Target, a bacterial NUDIX hydrolase: MGIHDTFRFGAHAMIFNHENQVLLLKRTYGNKGWSLPGGAVDPGETIHQALFRECKEELGIDVMHPILIGIYYHSKINTQAAIFRCEIPEDAKIVLSTEHLDLKWFDLAALSESQRIRAEDALHFQGQVLSRTF

Starting nanobody (VHH): DVQLVESGGGLVQAGGSLRLSCAASGFTVNDYWMYWGRQAPGKGREWVSGIFASSRITAYAKSVKGRFTISRDNAKNTLYLQMNNLKPEDTALYYCARDVNGRPPDYYWGQGTQVTVSS

Co-folded model of the target and the binder:
Amino acid sequence: MGIHDTFRFGAHAMIFNHENQVLLLKRTYGNKGWSLPGGAVDPGETIHQALFRECKEELGIDVMHPILIGIYYHSKINTQAAIFRCEIPEDAKIVLSTEHLDLKWFDLAALSESQRIRAEDALHFQGQVLSRTF
Amino acid sequence: DVQLVESGGGLVQAGGSLRLSCAASGFTVNDYWMYWGRQAPGKGREWVSGIFASSRITAYAKSVKGRFTISRDNAKNTLYLQMNNLKPEDTALYYCARDVNGRPPDYYWGQGTQVTVSS
Repeated sequence: MGIHDTFRFGAHAMIFNHENQVLLLKRTYGNKGWSLPGGAVDPGETIHQALFRECKEELGIDVMHPILIGIYYHSKINTQAAIFRCEIPEDAKIVLSTEHLDLKWFDLAALSESQRIRAEDALHFQGQVLSRTF
Repeated sequence: DVQLVESGGGLVQAGGSLRLSCAASGFTVNDYWMYWGRQAPGKGREWVSGIFASSRITAYAKSVKGRFTISRDNAKNTLYLQMNNLKPEDTALYYCARDVNGRPPDYYWGQGTQVTVSS
């Protein structure tokens, strides 16, 4: 409630292939689940800077044409997540960081409910930034 | 029936090269996300490289970047892994895999081909 309350803040890339599948990475630590490329916004960064830095670290490439889709509050972890729809080059050579075990394209039907809602928001984005609570 | 048969493994000295092949039957390689994995003795499976359906997008683990190249030959329905500048750490059973309809964690995968890199 007060001015001193804080939130964690993240910036993540929603990347689709031509079959509208979503790119996820499997982490070696933390919850070890499948998640979007991206991570925490560091002090001194904008959400765009964090997006580019994290994607470069995790994928070894520069993502293109970021469009902010929404800012999603994940209540269990007190985190505001900025989700950007991004593109990658058609001949990209992705290089995973040592902090990831795998990368895979997921059908929307195979995503968790929150990840599927965010992906659907990105596919159907009409220019108005969204916010939701999970 | 879906089958994946790996070949081209063997014993090689450090710094050498090998080319692995994965002959596929029962499906068209170009229609699927295809990948190479490996498993060293006493270790879990490690993802190595992948090539996306109907595209030129490739992906590599950092440990093999610049040394390994994945490719496919659609006429032969075959996936390849060119491995250059091999290191003892590359010693493993190498297997190819096909993604199952884009759904984790399911893969069809072969029985593998052994690569042994001697110092």

The site consists mainly of target strands, including Gln21, Lys26, Lys93 to Leu96 and Leu101 to Phe106, with loops supplying Glu19, Trp34 and Ile88 to Ala92. Numbering is sequential along each chain and follows no antibody scheme.

All structures and effects here are computed by a model, with nothing measured in the lab. Each design is compared with its parent, the best binder so far.

## Design 1

What do T58A in CDR2 and D99F in CDR3 do to the starting nanobody?

Prediction: A loss in modelled binding. The pair removes a hydroxyl and a negative charge, but neither parent nor variant is placed reliably on the target, so contacts cannot explain the result.

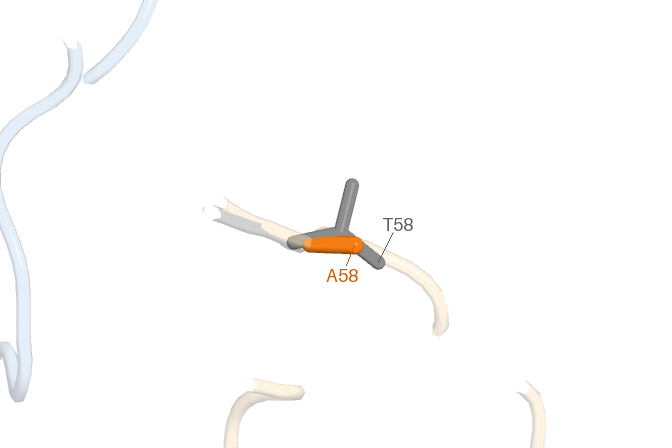
T58A, with no target residue near enough to draw; close-ups show old side chains gray, new ones orange and target residues blue. The close-ups each come from a single predicted structure, whose polar contacts are dashed; only those that persist from model to model count as bonds in the text.

## Design 2

How does T58V fare alongside G102Y in CDR3?

Prediction: The pair is predicted to diminish binding. Valine keeps threonine's branching without its hydroxyl, and tyrosine replaces a flexible glycine. The placement remains uncertain, as does the cause.

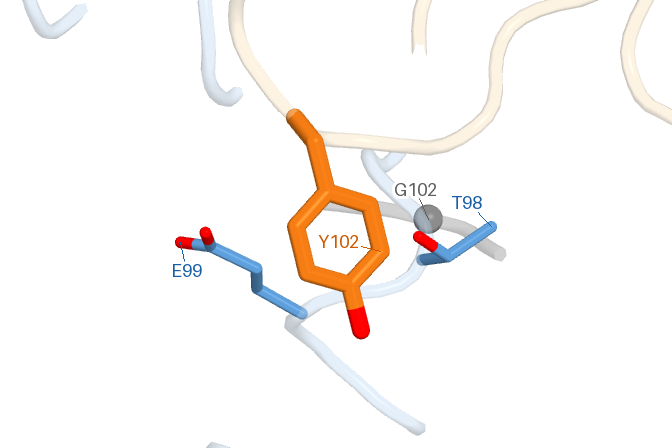
G102Y, overlaid near target Thr98 and Glu99.

## Design 3

What follows from W33L in CDR1 with I57W in CDR2?

Prediction: Predicted binding is reduced. One hydrophobic side chain shrinks and another grows, with no trustworthy complex to interpret.

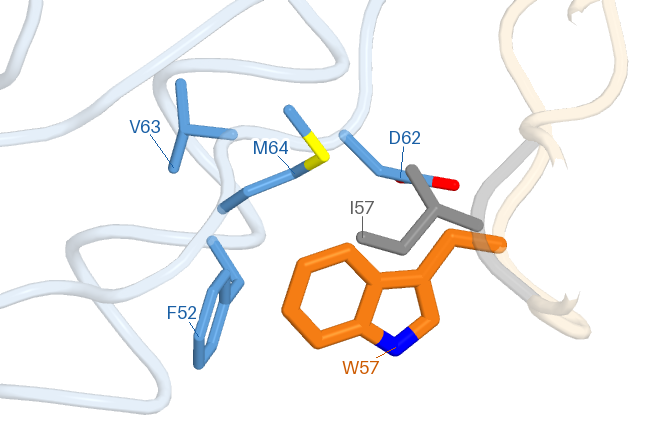
I57W, overlaid near target Phe52, Asp62, Val63 and Met64.

## Design 4

What does W33N do alone?

Prediction: A large predicted gain, making this the new parent. The nanobody now takes a definite position, with its Asn33 hydrogen bonding to target Gln21. A small polar side chain appears to suit this spot better than a bulky ring.

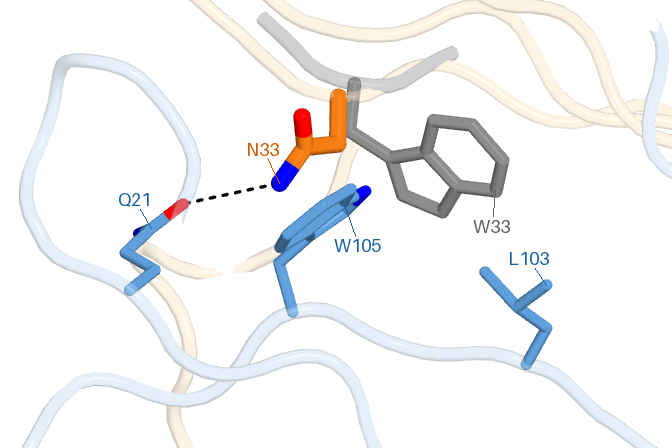
W33N with target Gln21, Leu103 and Trp105.

## Design 5

What if the reversal N33W accompanies F52Q in CDR2?

Prediction: The design is less likely to bind, by the model. Binder residue 33 gives up its bond to target Gln21 and lies against target Leu103 and Trp105, the surface that binder Phe52 covers in the parent. Gln52 instead contacts and hydrogen bonds to target Asn17 and Trp105. Design 4 suggests that the tryptophan is costly, while the glutamine's share is unknown.

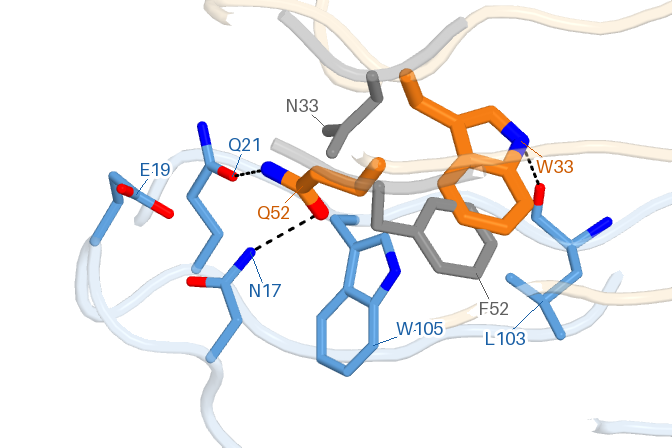
F52Q and N33W with target Asn17, Gln21, Leu103 and Trp105.

## Design 6

How does the parent respond to A53T in CDR2 and D99E?

Prediction: Modelled binding is reduced. Binder Asp99 forms a salt bridge with target Lys104, which the longer Glu99 only brushes despite its identical charge. Ala53 has no stable contact, and Thr53 grazes target Glu19. New hydrogen bonds from binder Ser54, Arg56 and Arg103 apparently do not compensate, though neither substitution can be blamed alone.

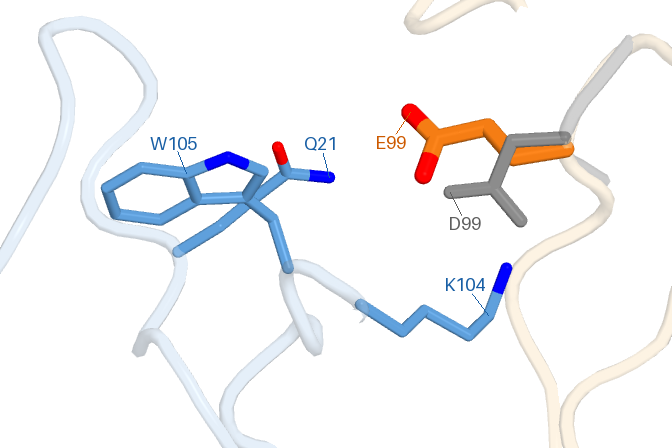
D99E with target Gln21, Lys104 and Trp105.

## Design 7

What is the effect of S54A in CDR2 with G102W?

Prediction: A predicted loss. Binder residue 54 makes no lasting contact in either form. Binder Gly102 shares a backbone hydrogen bond with target Asp107, whereas Trp102 rests against target Ala110. Both designs with an aromatic residue here fall behind, perhaps because the loop needs glycine's flexibility, but each carries a second substitution.

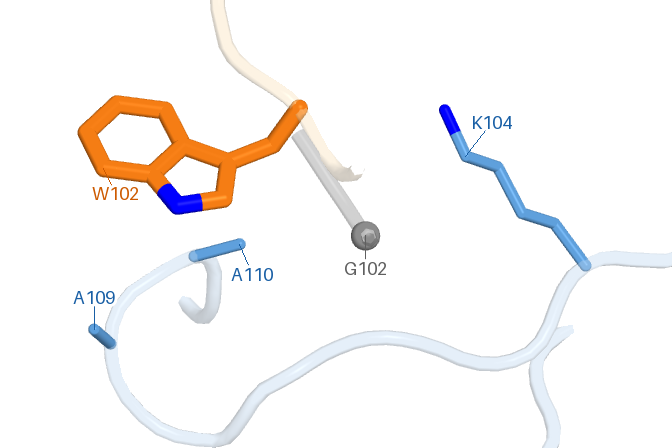
G102W, overlaid near target Lys104, Ala109 and Ala110.

## Design 8

What happens with two added aspartates, I57D and, in CDR3, P105D?

Prediction: A large predicted loss, and the model can no longer place the binder reliably. In the parent, Ile57 sits against target Ile88, Glu90 and Ala92, while Pro105 skims target Lys104. A carboxylate plausibly fits poorly in the nonpolar and acidic surroundings of Ile57, although this pair cannot separate the two effects.

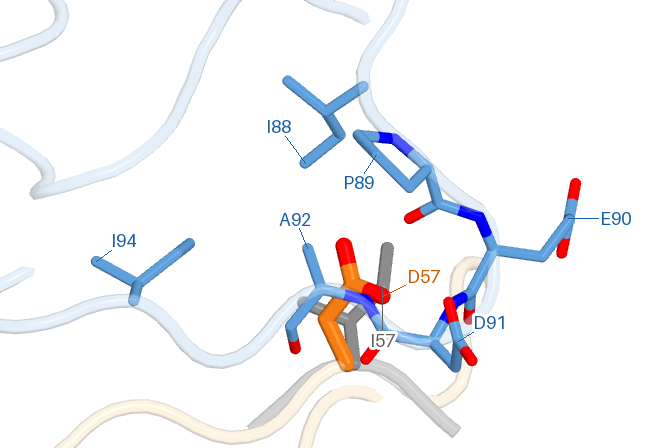
I57D on the parent's pose, with target Ile88, Glu90, Ala92 and Ile94.

## Design 9

What if P105D is paired with F52L instead?

Prediction: Predicted binding is improved, and both substitutions pass into the new parent. Leu52 covers target Leu103 and Trp105 as phenylalanine does. Where proline makes little contact, binder Asp105 forms a salt bridge with target Lys26 and a hydrogen bond with target Trp34.

Binder Tyr35 also engages target Leu103 and Lys104, and binder Trp47 reaches target Leu101, although the binder's Asp99 salt bridge disappears. The result points toward I57D as the main liability in design 8.

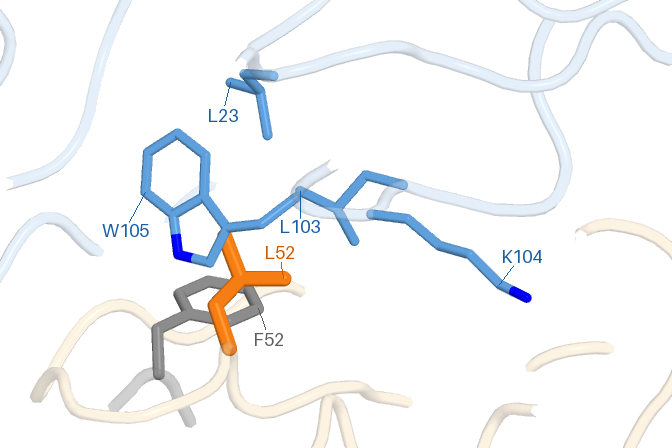
F52L with target Leu23, Leu103, Lys104 and Trp105.

## Design 10

What does S54R change?

Prediction: Predicted binding is essentially unchanged, so the parent stays. Unlike the unengaged serine, Arg54 forms a salt bridge with target Glu19, while binder Ile57 loses touch with target Glu90. An extra charge pair need not bring a net benefit.

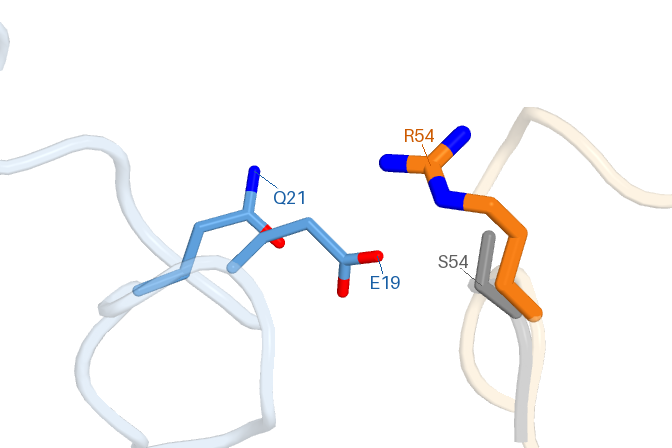
S54R with target Glu19 and Gln21.

## Design 11

How does I57S fare on its own?

Prediction: It is predicted to diminish binding greatly. The parent's Ile57 nestles among target Ile88, Glu90, Ala92, Ile94 and Trp105, and with serine no dependable complex remains. Together with I57D, this suggests that the patch needs a hydrophobic anchor that short polar side chains cannot supply.

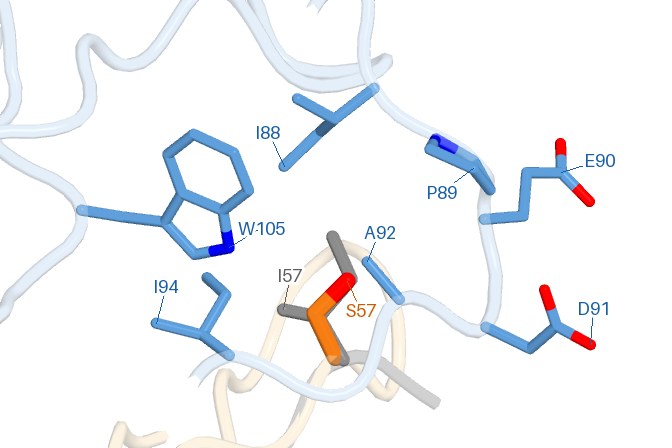
I57S on the parent's pose, with target Ile88, Ala92, Ile94 and Trp105.

## Design 12

What comes of P104V in CDR3?

Prediction: A predicted loss. Valine keeps proline's contact with target Trp34 and Phe106, but the backbone hydrogen bond to target Lys104 shifts to binder Arg103. The binder's Asp99 salt bridge returns, while its Tyr35, Leu52 and Ile57 each lose some packing. Proline's rigid ring may hold the loop in a shape that seats the wider interface.

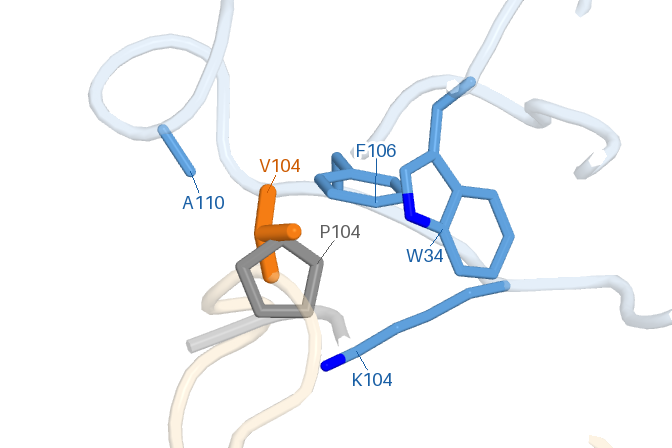
P104V with target Trp34, Lys104, Phe106 and Ala110.

## Design 13

How does the model judge D105M?

Prediction: The design is less likely to bind, by the model. Methionine loses aspartate's bonds to target Lys26 and Trp34 and merely grazes target Lys104. Binder Tyr35 and Trp47 shed the contacts gained in design 9, though binder Arg103 adds a backbone hydrogen bond. This single substitution supports a role for the carboxylate, which neither methionine nor proline offers.

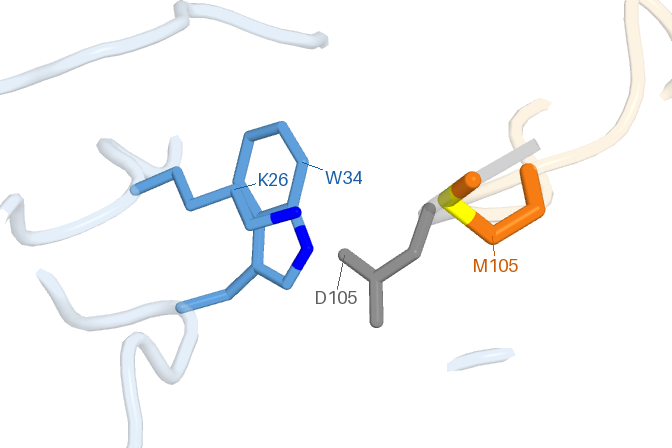
D105M with target Lys26 and Trp34.

## Design 14

What about P104L?

Prediction: Predicted binding is reduced. Like valine, leucine still meets target Trp34 and Phe106 but cedes the backbone hydrogen bond to binder Arg103. The binder again regains its Asp99 salt bridge while losing packing, here at Tyr35, Trp47 and Leu52. Hydrophobicity alone seems unable to replace proline's geometry.

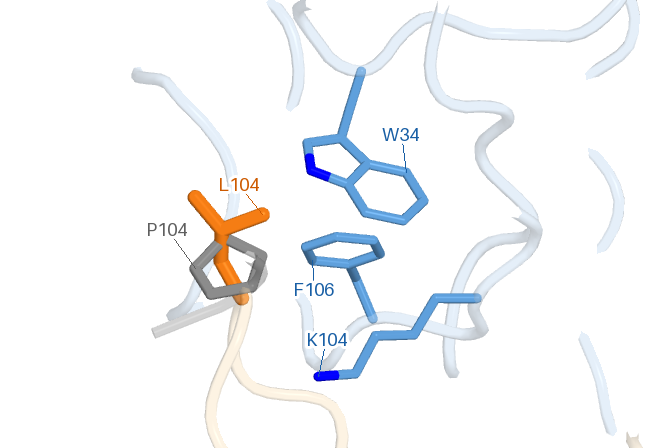
P104L with target Trp34, Lys104 and Phe106.

## Design 15

What do the neighbouring substitutions L52F and A53P do?

Prediction: They are predicted to boost binding, and this design becomes the parent. Binder residue 52 stays on target Leu103 and Trp105, while residue 53 trades a glancing contact with target Trp105 for one with Gln21. Binder Arg56 gains a salt bridge to target Glu90, and binder Asn33 settles against target Lys104, although the binder's Trp47, Ile57 and Ala59 each lose some packing. Proline may stiffen CDR2 usefully, but its effect is not separated from phenylalanine's.

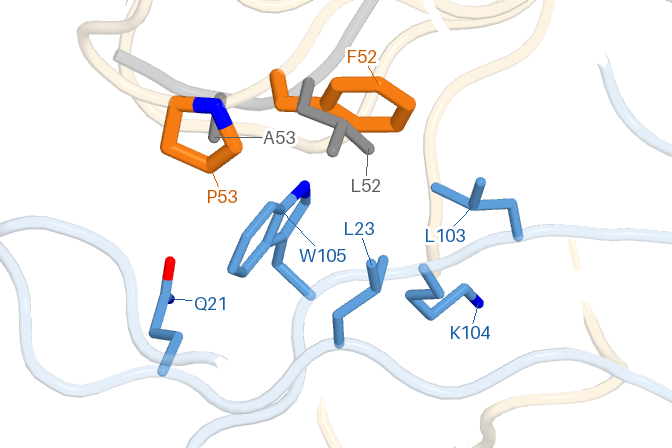
L52F and A53P with target Gln21, Leu103, Lys104 and Trp105.

## Design 16

What results from N33Y with P104E?

Prediction: A large predicted loss. Tyr33 leans on target Trp105, giving up asparagine's hydrogen bond to that residue's backbone and its contact with target Lys104. Binder Glu104 retains proline's contacts. Binder Tyr35 and Trp47 lose hydrogen bonds to target Leu103 and Asp102, despite some new packing nearby. A ring at 33 and the removal of Pro104 both resemble earlier unfavorable changes, so either could contribute.

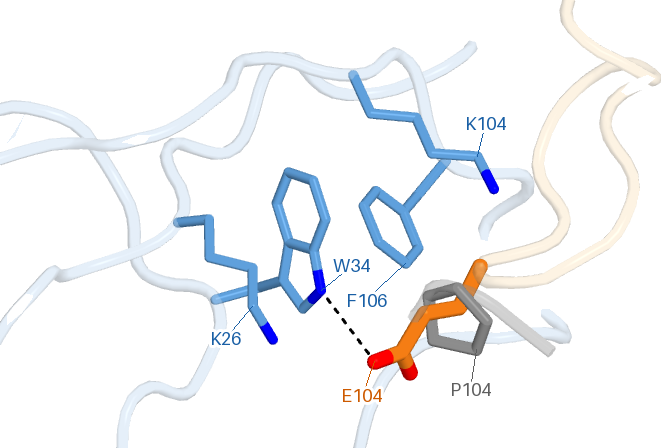
P104E with target Lys26, Trp34, Lys104 and Phe106.

## What the target wants

Design 15 is the best overall, a large predicted gain over the start. It carries W33N, A53P and P105D, with position 52 back at phenylalanine.

Its sequence: DVQLVESGGGLVQAGGSLRLSCAASGFTVNDYNMYWGRQAPGKGREWVSGIFPSSRITAYAKSVKGRFTISRDNAKNTLYLQMNNLKPEDTALYYCARDVNGRPDDYYWGQGTQVTVSS

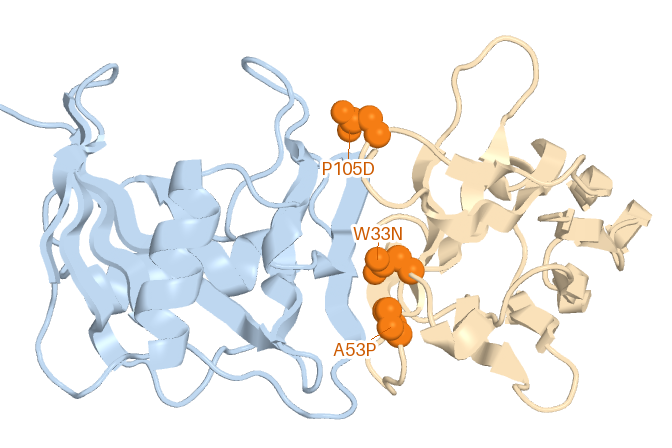
The final complex, with the target pale blue, the binder pale orange and side chains that differ from the start as orange spheres.

The predictions favor a small polar asparagine at binder position 33, bonded to the backbone of target Trp105. In CDR2 they favor hydrophobic side chains: isoleucine at 57 against target Ile88, Ile94 and Trp105, and phenylalanine or leucine at 52 over target Leu103 and Trp105, with Phe52 and Pro53 the best pairing tried. In CDR3 they favor proline at 104 against target Trp34 and Phe106, and aspartate at 105 facing target Lys26.

Other modelled contacts support these positions, though none is tested alone. Binder Thr58 and Tyr60 pair backbone to backbone with target Ala92, Ile94 and Leu96, while binder Tyr35, Trp47 and Tyr107 hold the target strand from Leu101 to Lys104.

The predictions disfavor bulky rings at binder position 33, short polar residues at 57, replacing the proline at 104 and removing the carboxylate at 105. They also give no reason to pursue a salt bridge at the expense of surrounding packing.